# A minibinder against a phage gp6-like head-tail connector protein

The surface covered by this binder ran along the target's first strand, through a short loop and onto the start of a helix, and took in a second strand from much later in the chain. It offered hydrophobic side chains, small hydroxyl groups and positive charges. The target was the phage gp6-like head-tail connector protein from Hyphomicrobiales, possibly a single domain of it.

Target sequence: MIVSFETSALRALCASLDAAERELGADDARSLNTILSDIEALDTANEFLELAMDDARVLSSNAIEVAVGREHRAILVPVGVRYRIQPDGSPDWSTVRYLKLTALPPRR

Starting binder, 86 residues: MQYITRYVEVAGRTVRMDVKAEQLAPNRYAVDVRVFLLGRDGKPLRELARVKREVTEDPAESVRLIVDGDELYLEIQGDVYKLDLQ

Predicted structure:
């Protein structure tokens, strides 16, 4: 799957392990790198949700929230054309092939 | 008015992206993005995409071509459009 970024700052942060370590700390930066690598290796968002299990969930906003180490979380939204919307208004995650990272907020 | 041109190679083909951008406000740009498949003479053979929209970051940073193996994508501020080379 392709992961895109809401801002050039997020892209730059995720493109450099050193930058991610300075911003998030070493453990959370490695966790983020693993998450992005897992998404890139998979074909659909549904496969990522199955891989992540309890570490990820779908929010009421139809975004994916995934734990990033101990202190952060990543917010991912479906992008691209031609993914299917289910009758309840939620994405058919098995048809979502592109995710956008929108934020790396702290955990609650 | 800004004009941006980018070239990429994908699947043995040359692709050109032209971006015409007008700044409407400090964090607001109107962009007209056109992507062309080029022939051996460097002239456009086919328009692969045309997207007109607004972005909130500098178009030089927010409009990109992505090559992934033999696949080509247009990214505009995190939104992704698959381009068909066939």
């Amino acid at each position: 799957m392709i992961v895109s970024f809401e801002t050039s700052a997020l892209r730059a942060l995720c493109a450099s392990l050193d930058a991610a370590e300075r911003e998030l700390g070493a453990d959370d930066a490695r966790s983020l790198n693993t998450i992005l690598s897992d998404i890139e290796a998979l074909d659909t968002a549904n496969e990522f949700l199955e891989l992540a299990m309890d570490d990820a969930r779908v929010l009421s906003s139809n975004a994916i929230e995934v734990a990033v180490g101990r202190e952060h979380r990543a917010i991912l939204v479906p992008v691209g054309v031609r993914y299917r919307i289910q009758p309840d208004g939620s994405p058919d995650w098995s048809t979502v092939r592109y995710l956008k990272l929108t934020a790396l907020p702290p955990r609650r | 008015m800004q004009y941006i041109t980018r070239y990429v190679e994908v699947a043995g083909r040359t692709v050109r992206m032209d971006v015409k951008a007008e700044q409407l406000a400090p964090n607001r740009y109107a962009v007209d993005v056109r992507v062309f498949l080029l022939g051996r003479d460097g002239k456009p053979l086919r328009e692969l995409a045309r997207v007109k929209r607004e972005v909130t970051e500098d178009p030089a940073e927010s409009v990109r071509l992505i090559v992934d193996g033999d696949e080509l994508y247009l990214e505009i501020q995190g939104d992704v459009y698959k381009l068909d080379l066939q």

All structures and binding changes described here came from computation, and none was measured. Each mutant was built on the incumbent, the best design up to that point, and compared with it.

At the start, binder Tyr73 lay against target Ile2 and Tyr98, and binder Val80 also touched Tyr98. Binder Glu75 and Asp79 formed salt bridges with target Arg11 and Lys100, respectively. Hydrogen bonds joined the backbone of binder Gly78 to target Ser4, and binder Glu57 to the backbone of target Ser8.

## The polar surface around target Ser4, Arg11 and Lys100

The affinity prediction for p.Glu75Leu/p.Val80Phe was a decline from the incumbent. Binder Glu75, on strand 6, had rested on target Ser4 while pairing with Arg11, and binder Val80, on strand 7, had met target Tyr98. The mutant could not be placed reliably on the target. Either the lost charge or the bulky new ring might have been responsible.

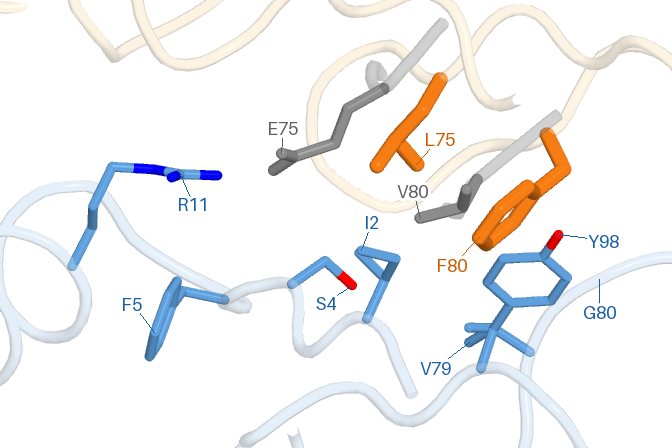
The p.Glu75Leu/p.Val80Phe sites near target Ile2, Ser4, Arg11 and Tyr98, with old side chains in gray, new ones in orange and target residues in blue. In every panel, a dashed line is a polar contact in that particular model; the discussion ignores those that don't recur across predictions.

The predicted consequence of p.Glu61His/p.Gln77Glu was weakened binding. Both binder residues sat in loops at the margin, Glu61 grazing target Ser8 and Gln77 grazing target Phe5, Glu6 and Lys100. No trustworthy arrangement emerged for the mutant, and such faint contacts did not explain the decline.

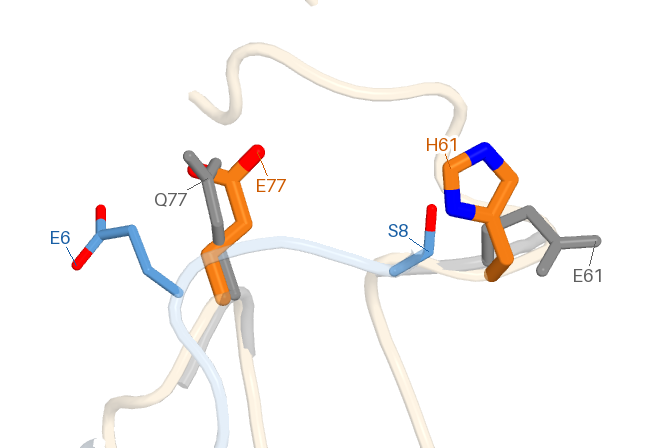
The p.Glu61His/p.Gln77Glu mutant laid onto the incumbent's pose, with target Glu6 and Ser8.

In the p.Glu75Gln/p.Gly78Met mutant, modelled binding was weaker than in the incumbent. Glutamine kept the size of binder Glu75 but lacked the charge that had paired with target Arg11. Methionine added a side chain to the binder loop whose backbone had bonded to target Ser4. Glycine allows backbone shapes that other residues resist, so strain was plausible, but the binding geometry was uncertain and the two effects could not be separated.

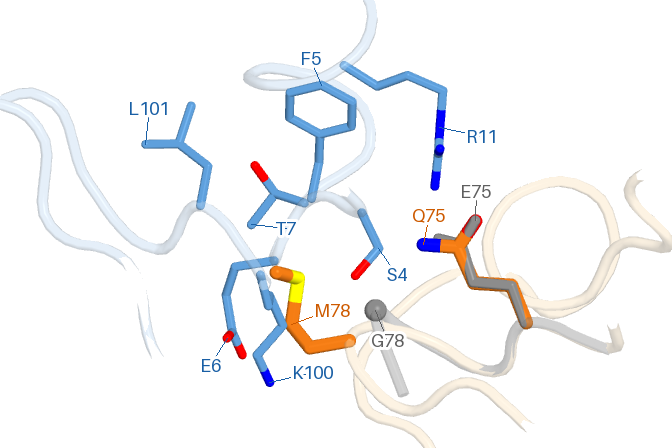
The p.Glu75Gln/p.Gly78Met mutant superimposed on the incumbent's pose, with target Ser4, Phe5, Arg11 and Lys100.

Consider p.Asp79Gln, which was predicted to hurt binding. Binder Asp79, on strand 7, had formed a salt bridge with target Lys100, and with a neutral amide there the binder found no dependable placement. This single replacement suggested that a negative charge, a short side chain or both suited the position.

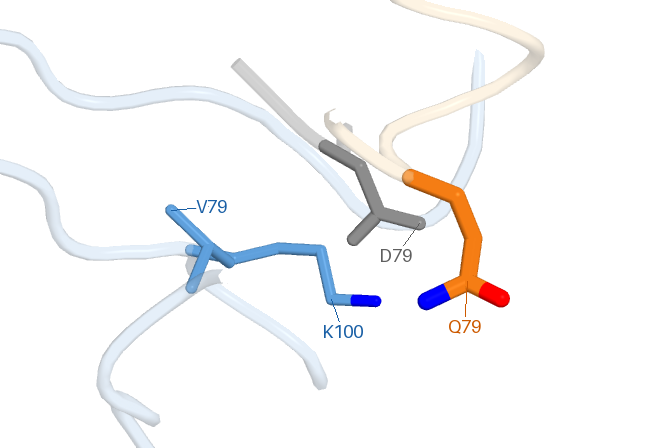
The p.Asp79Gln replacement beside target Val79 and Lys100.

Binding was examined for p.Glu57Asn/p.Glu75Ala, and the computed result was a loss relative to the incumbent. Binder Glu57 had reached from a loop to touch target Thr7 and bond to the backbone of Ser8. Asparagine shortened that reach, while alanine at binder position 75 could no longer pair with target Arg11. The complex was poorly defined, perhaps because two acids had been removed opposite a surface bearing positive charges.

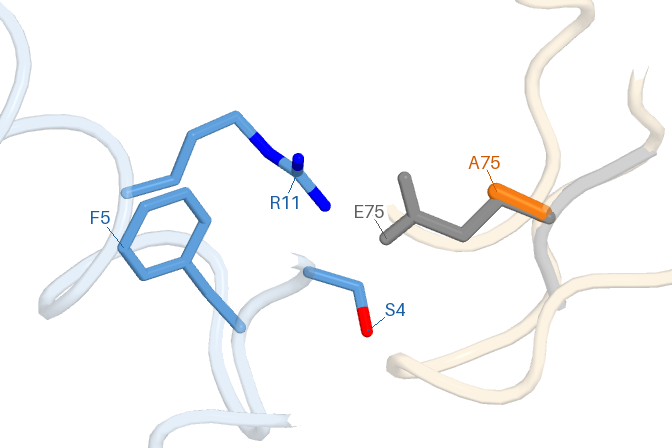
The p.Glu75Ala replacement laid onto the incumbent's pose, with target Ser4, Phe5 and Arg11.

The binder received p.Asp79Leu, and the predicted outcome was a decline. Leucine branches much as aspartate does but offers no charge to target Lys100, and again no reliable complex emerged. With both a polar and a hydrophobic neutral residue faring worse, the acid seemed the useful feature of binder Asp79.

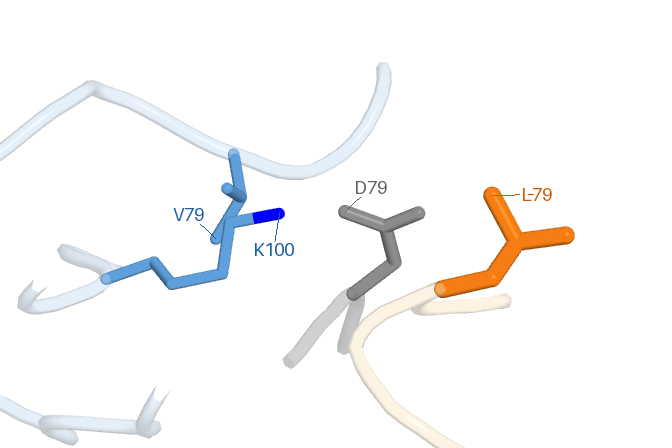
The p.Asp79Leu replacement beside target Val79 and Lys100.

For p.Arg64Glu, predicted affinity fell below that of the incumbent. Binder Arg64, on strand 5, had lain against target Arg11 despite their like charges. Reversing the charge looked attractive on paper, yet it left the binder without a convincing placement. Arginines can stack through their flat ends, so the packing may have outweighed the repulsion, or the new acid may have sat poorly near binder Glu75.

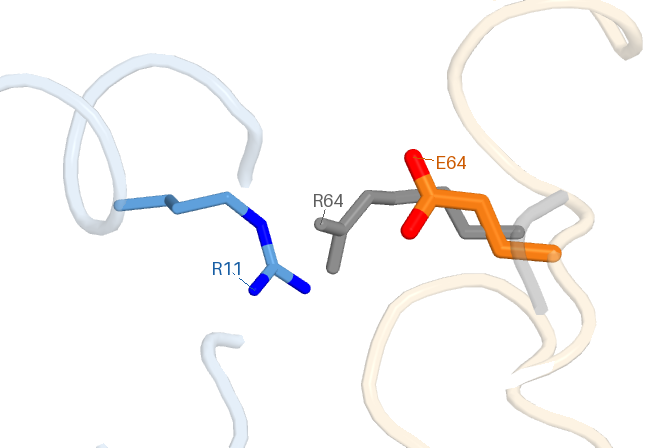
The p.Arg64Glu replacement with target Arg11.

## The patch at target Ile2 and Tyr98

The computed consequence of p.Asp68Tyr/p.Tyr73Arg was roughly preserved binding. Binder Asp68, on strand 5, had only brushed target Ile2, whereas binder Tyr73, on strand 6, had covered Ile2 and Tyr98. The mutant sat differently on the target, and neither new residue kept a consistent contact. The tie therefore said little about how they would suit the original site, and the starting design remained the incumbent.

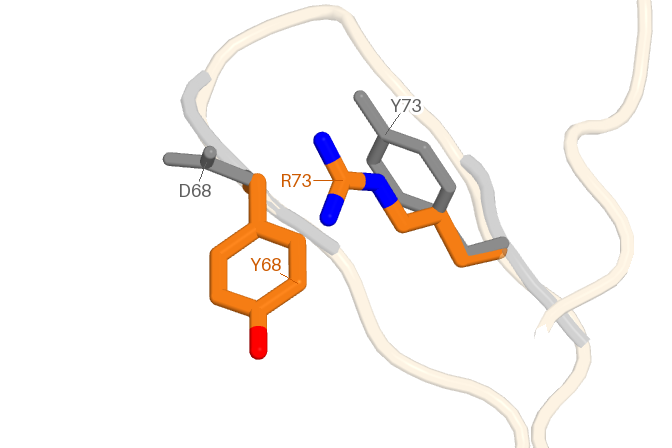
The p.Asp68Tyr/p.Tyr73Arg sites with the old binder laid onto the new pose and no target residue near enough to draw.

In the p.Asp68Lys/p.Val80Ile mutant, predicted binding was stronger than in the incumbent. Binder Lys68 now rested on target Ile2, and binder Ile80 reached target Ile2 and Ser4 as well as Tyr98. The longer side chains probably covered this largely hydrophobic patch better, though neither could be credited alone. The salt bridge from binder Asp79 to target Lys100 disappeared, so that pairing was not indispensable. Both replacements were carried forward.

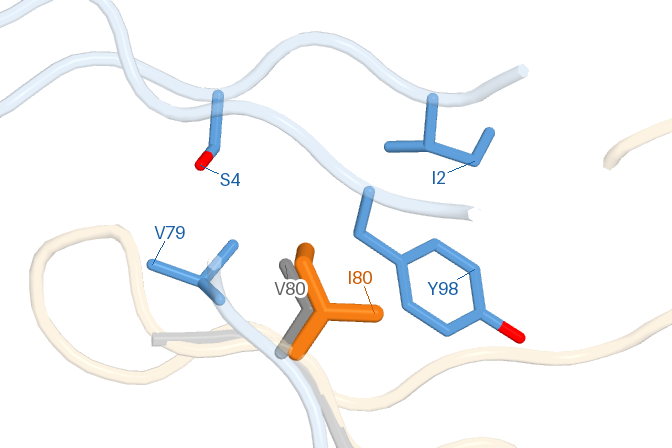
The p.Val80Ile replacement among target Ile2, Ser4, Val79 and Tyr98.

## Along the target's first strand and into its helix

Take p.Glu75Pro/p.Gly78Leu, which hurt modelled binding severely. Binder Glu75 had contacted target Ser4 and Arg11, and the backbone of binder Gly78 had bonded to Ser4. The mutant had no credible docked position. Proline lacks the backbone hydrogen used in strand pairing and leucine restricts a loop more than glycine, so local distortion may have compounded the loss of charge.

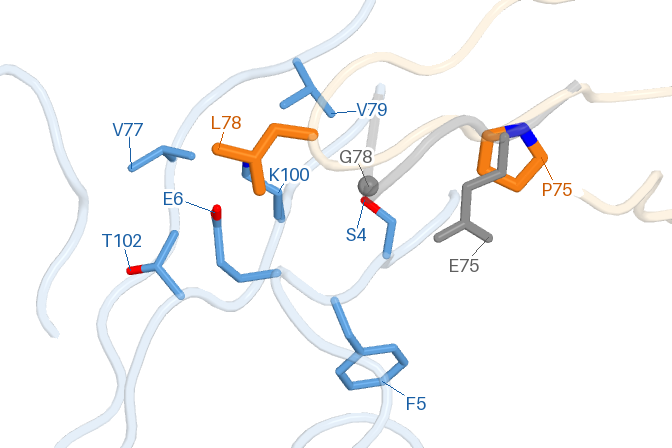
The p.Glu75Pro/p.Gly78Leu mutant laid onto the incumbent's pose, with target Ser4, Phe5, Glu6 and Lys100.

When binding was examined for p.Glu57Asp, the computed result was approximate parity with the incumbent. The shorter acid kept the hydrogen bonds to target Ser8 and its backbone but stopped leaning on Thr7. Elsewhere, binder Asp79 regained target Lys100, while binder Glu61 lost a hydrogen bond it had been making to target Ser8. These shifts may have cancelled out, and Glu57 was retained.

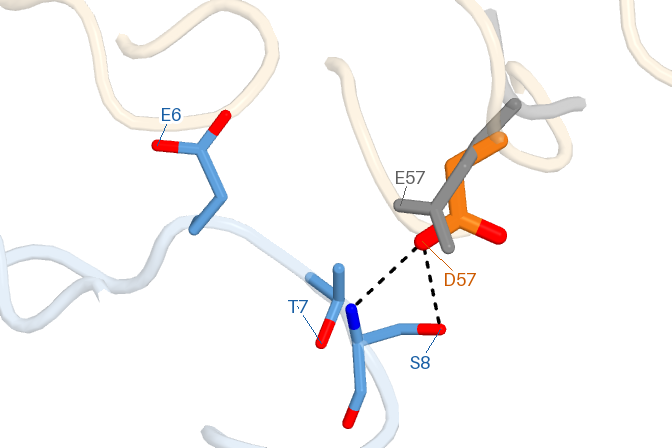
The p.Glu57Asp replacement beside target Glu6, Thr7 and Ser8.

The change p.Arg64Lys/p.Glu75Gln was made, and the predicted outcome was a steep decline. Both original binder residues had contacted target Arg11, and the mutant could not be positioned with confidence. Lysine kept the charge of arginine without its flat end, and glutamine kept the shape of glutamate without its charge. Two conservative replacements may thus have dismantled the surroundings of one target side chain.

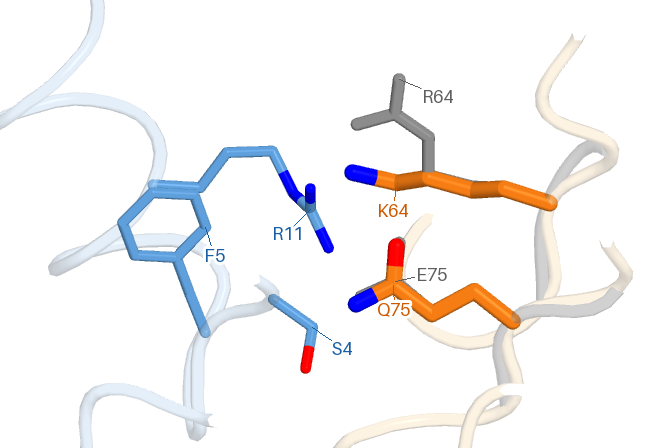
The p.Arg64Lys/p.Glu75Gln mutant superimposed on the incumbent's pose, with target Ser4, Phe5 and Arg11.

The affinity prediction for p.Ile80Arg was a drop from the incumbent. Binder Ile80 had nestled against target Ile2, Ser4 and Tyr98. With arginine, the binder adopted another orientation in which this residue made no lasting contact. A long, charged side chain was presumably hard to accommodate where a compact hydrophobic one had fitted.

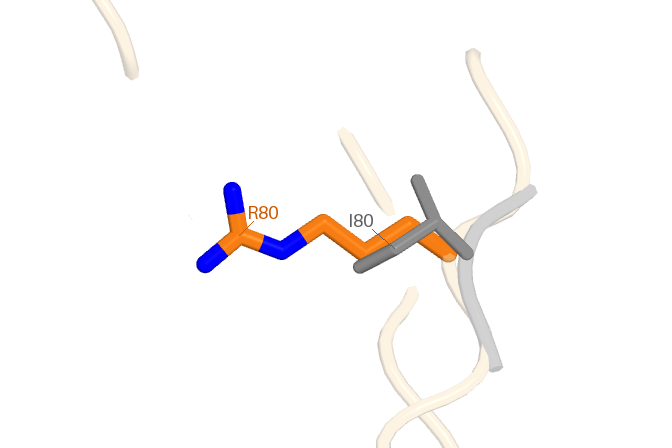
The p.Ile80Arg site with the old binder laid onto the new pose and no target residue within drawing range.

The modelled consequence of p.Glu61Lys/p.Glu75Asp was strengthened binding. Binder Lys61 exchanged a hydrogen bond to target Ser8 for packing against it, and its backbone bonded to target Arg11. Binder Asp75 only skimmed target Ser4 and no longer bridged to Arg11, while binder Asp79 recovered target Lys100. The bridge from position 75 was therefore dispensable in this setting, although the retained negative charge may still have mattered. Both replacements entered the incumbent, their separate contributions unknown.

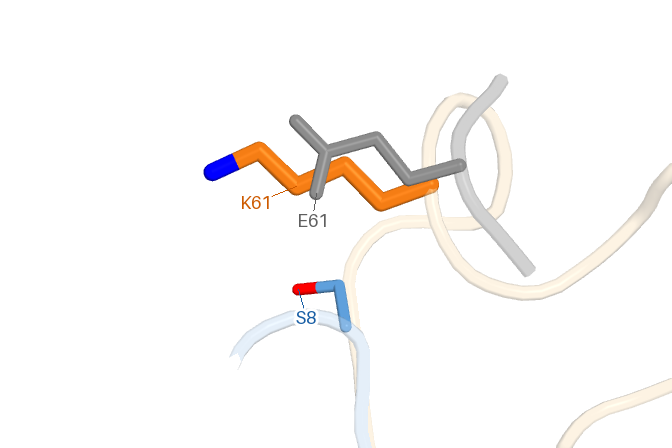
The p.Glu61Lys replacement beside target Ser8.

In the p.Lys61Gly/p.Asp79Glu mutant, binding was predicted to be far weaker than in the incumbent. Glycine removed the binder side chain lying on target Ser8 and may have loosened the loop that bonded to target Arg11. Glutamate preserved the charge facing target Lys100 but held it farther out. No well-defined complex emerged, and either replacement could have caused the loss.

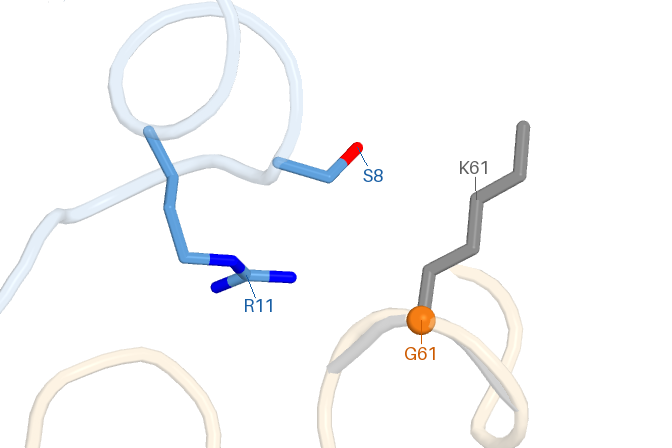
The p.Lys61Gly replacement laid onto the incumbent's pose, with target Ser8 and Arg11.

Consider p.Lys61Arg/p.Lys82Pro, which was predicted to help binding. Binder Arg61 kept the packing on target Ser8 and the backbone bond to Arg11, and added a hydrogen bond to Ser8. On strand 7, binder Pro82 settled against target Tyr98, which the lysine had scarcely reached. Proline rings often sit well on aromatic rings, so both replacements had a plausible benefit, and they were carried forward together.

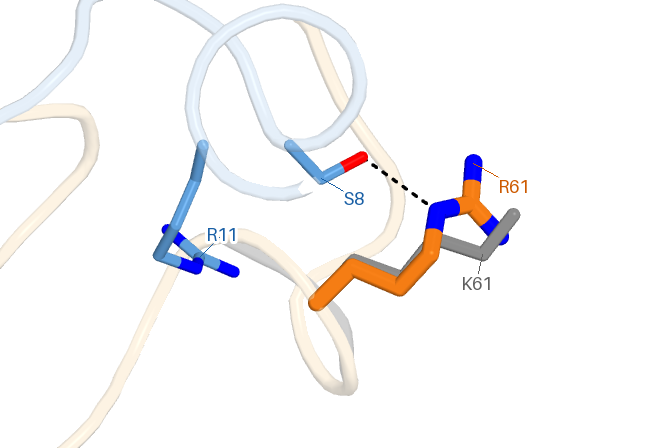
The p.Lys61Arg replacement with target Ser8 and Arg11.

## Target Tyr98 and the nearby loops

Binding was examined for p.Tyr73Val, and the computed result was a gain over the incumbent. The smaller binder residue still touched target Ile2 and Tyr98. Around it, binder Lys68 gained a hydrogen bond to the backbone of target Met1, and binder Glu71 gained one to target Tyr98. Binder Glu57 came back against target Thr7, although binder Ile80 lost touch with target Ile2. Valine favors strands, and its smaller bulk may have let neighboring residues settle closer. The replacement was kept.

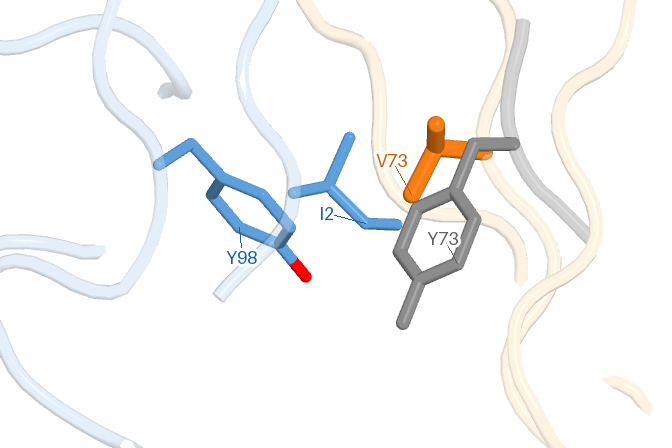
The p.Tyr73Val replacement with target Ile2 and Tyr98.

The binder received p.Ile80Met/p.Asp84Trp, and the predicted outcome was a decline. Binder Met80 kept target Ser4 and Tyr98 but traded Val79 for Ile2. In a binder loop, Asp84 had formed a salt bridge with target Arg82, which tryptophan merely grazed. Binder Glu71 gained contact with target Ile2, but binder Val73 and Pro82 lost their packing on target Tyr98 and Arg82, respectively. A looser hold on Arg82 was a reasonable explanation, though methionine may have contributed, and the incumbent stayed.

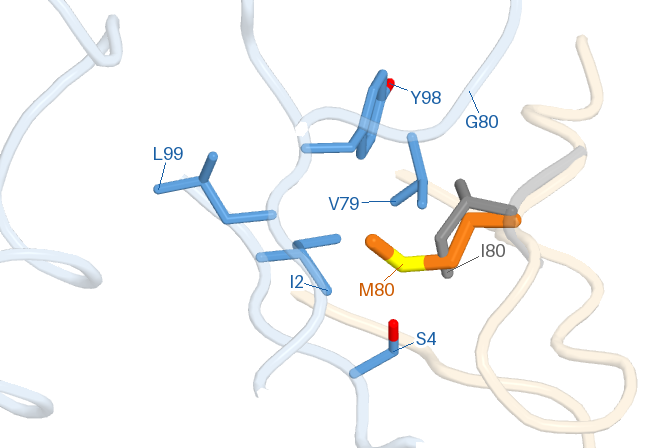
The p.Ile80Met replacement among target Ile2, Ser4, Val79 and Tyr98.

## The whole interface

The best design overall carried p.Glu61Arg/p.Asp68Lys/p.Tyr73Val/p.Glu75Asp/p.Val80Ile/p.Lys82Pro. Its predicted binding was far better than that of the starting design, and its interface was modelled with confidence.

Final binder: MQYITRYVEVAGRTVRMDVKAEQLAPNRYAVDVRVFLLGRDGKPLRELARVKREVTEDPARSVRLIVKGDELVLDIQGDIYPLDLQ

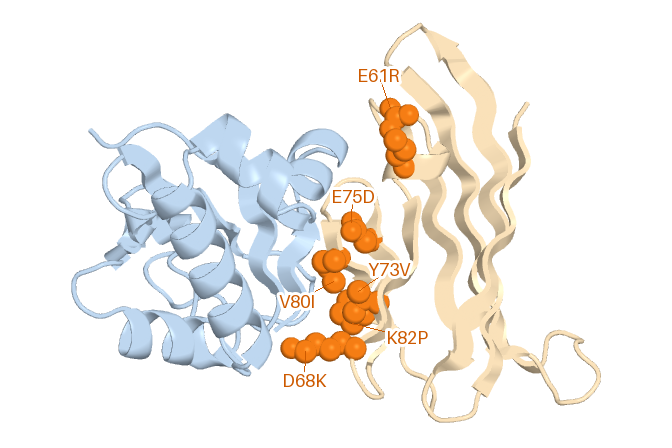
The whole final complex, with the target in pale blue, the binder in pale orange and side chains that differ from the start as orange spheres.

Over target Ile2 and Tyr98, the predictions favored compact hydrophobic side chains, supplied by binder Ile66, Val73, Ile80 and Pro82. Of these, only valine at 73 was shown to help as a single replacement. Polar binder residues bordered the patch, with Lys68 bonding to the backbone of target Met1 and Glu40, and Glu71 bonding to target Tyr98.

At target Ser8 and Arg11, the favored binder had an acid at 57, where either length served, a long basic residue at 61, and arginine at 64. It also kept an acid at 75 and glycine at 78, although neither position was varied alone. Binder Asp79 and Asp84 supplied negative charges for target Lys100 and Arg82.

The clearest things to avoid in the binder were a neutral residue at 79, glutamate at 64 and arginine at 80. On the less direct evidence of paired replacements, the predictions also disfavored removing the acid at 75, adding bulk at 78, trimming 61 to glycine and exchanging the acid at 84 for tryptophan.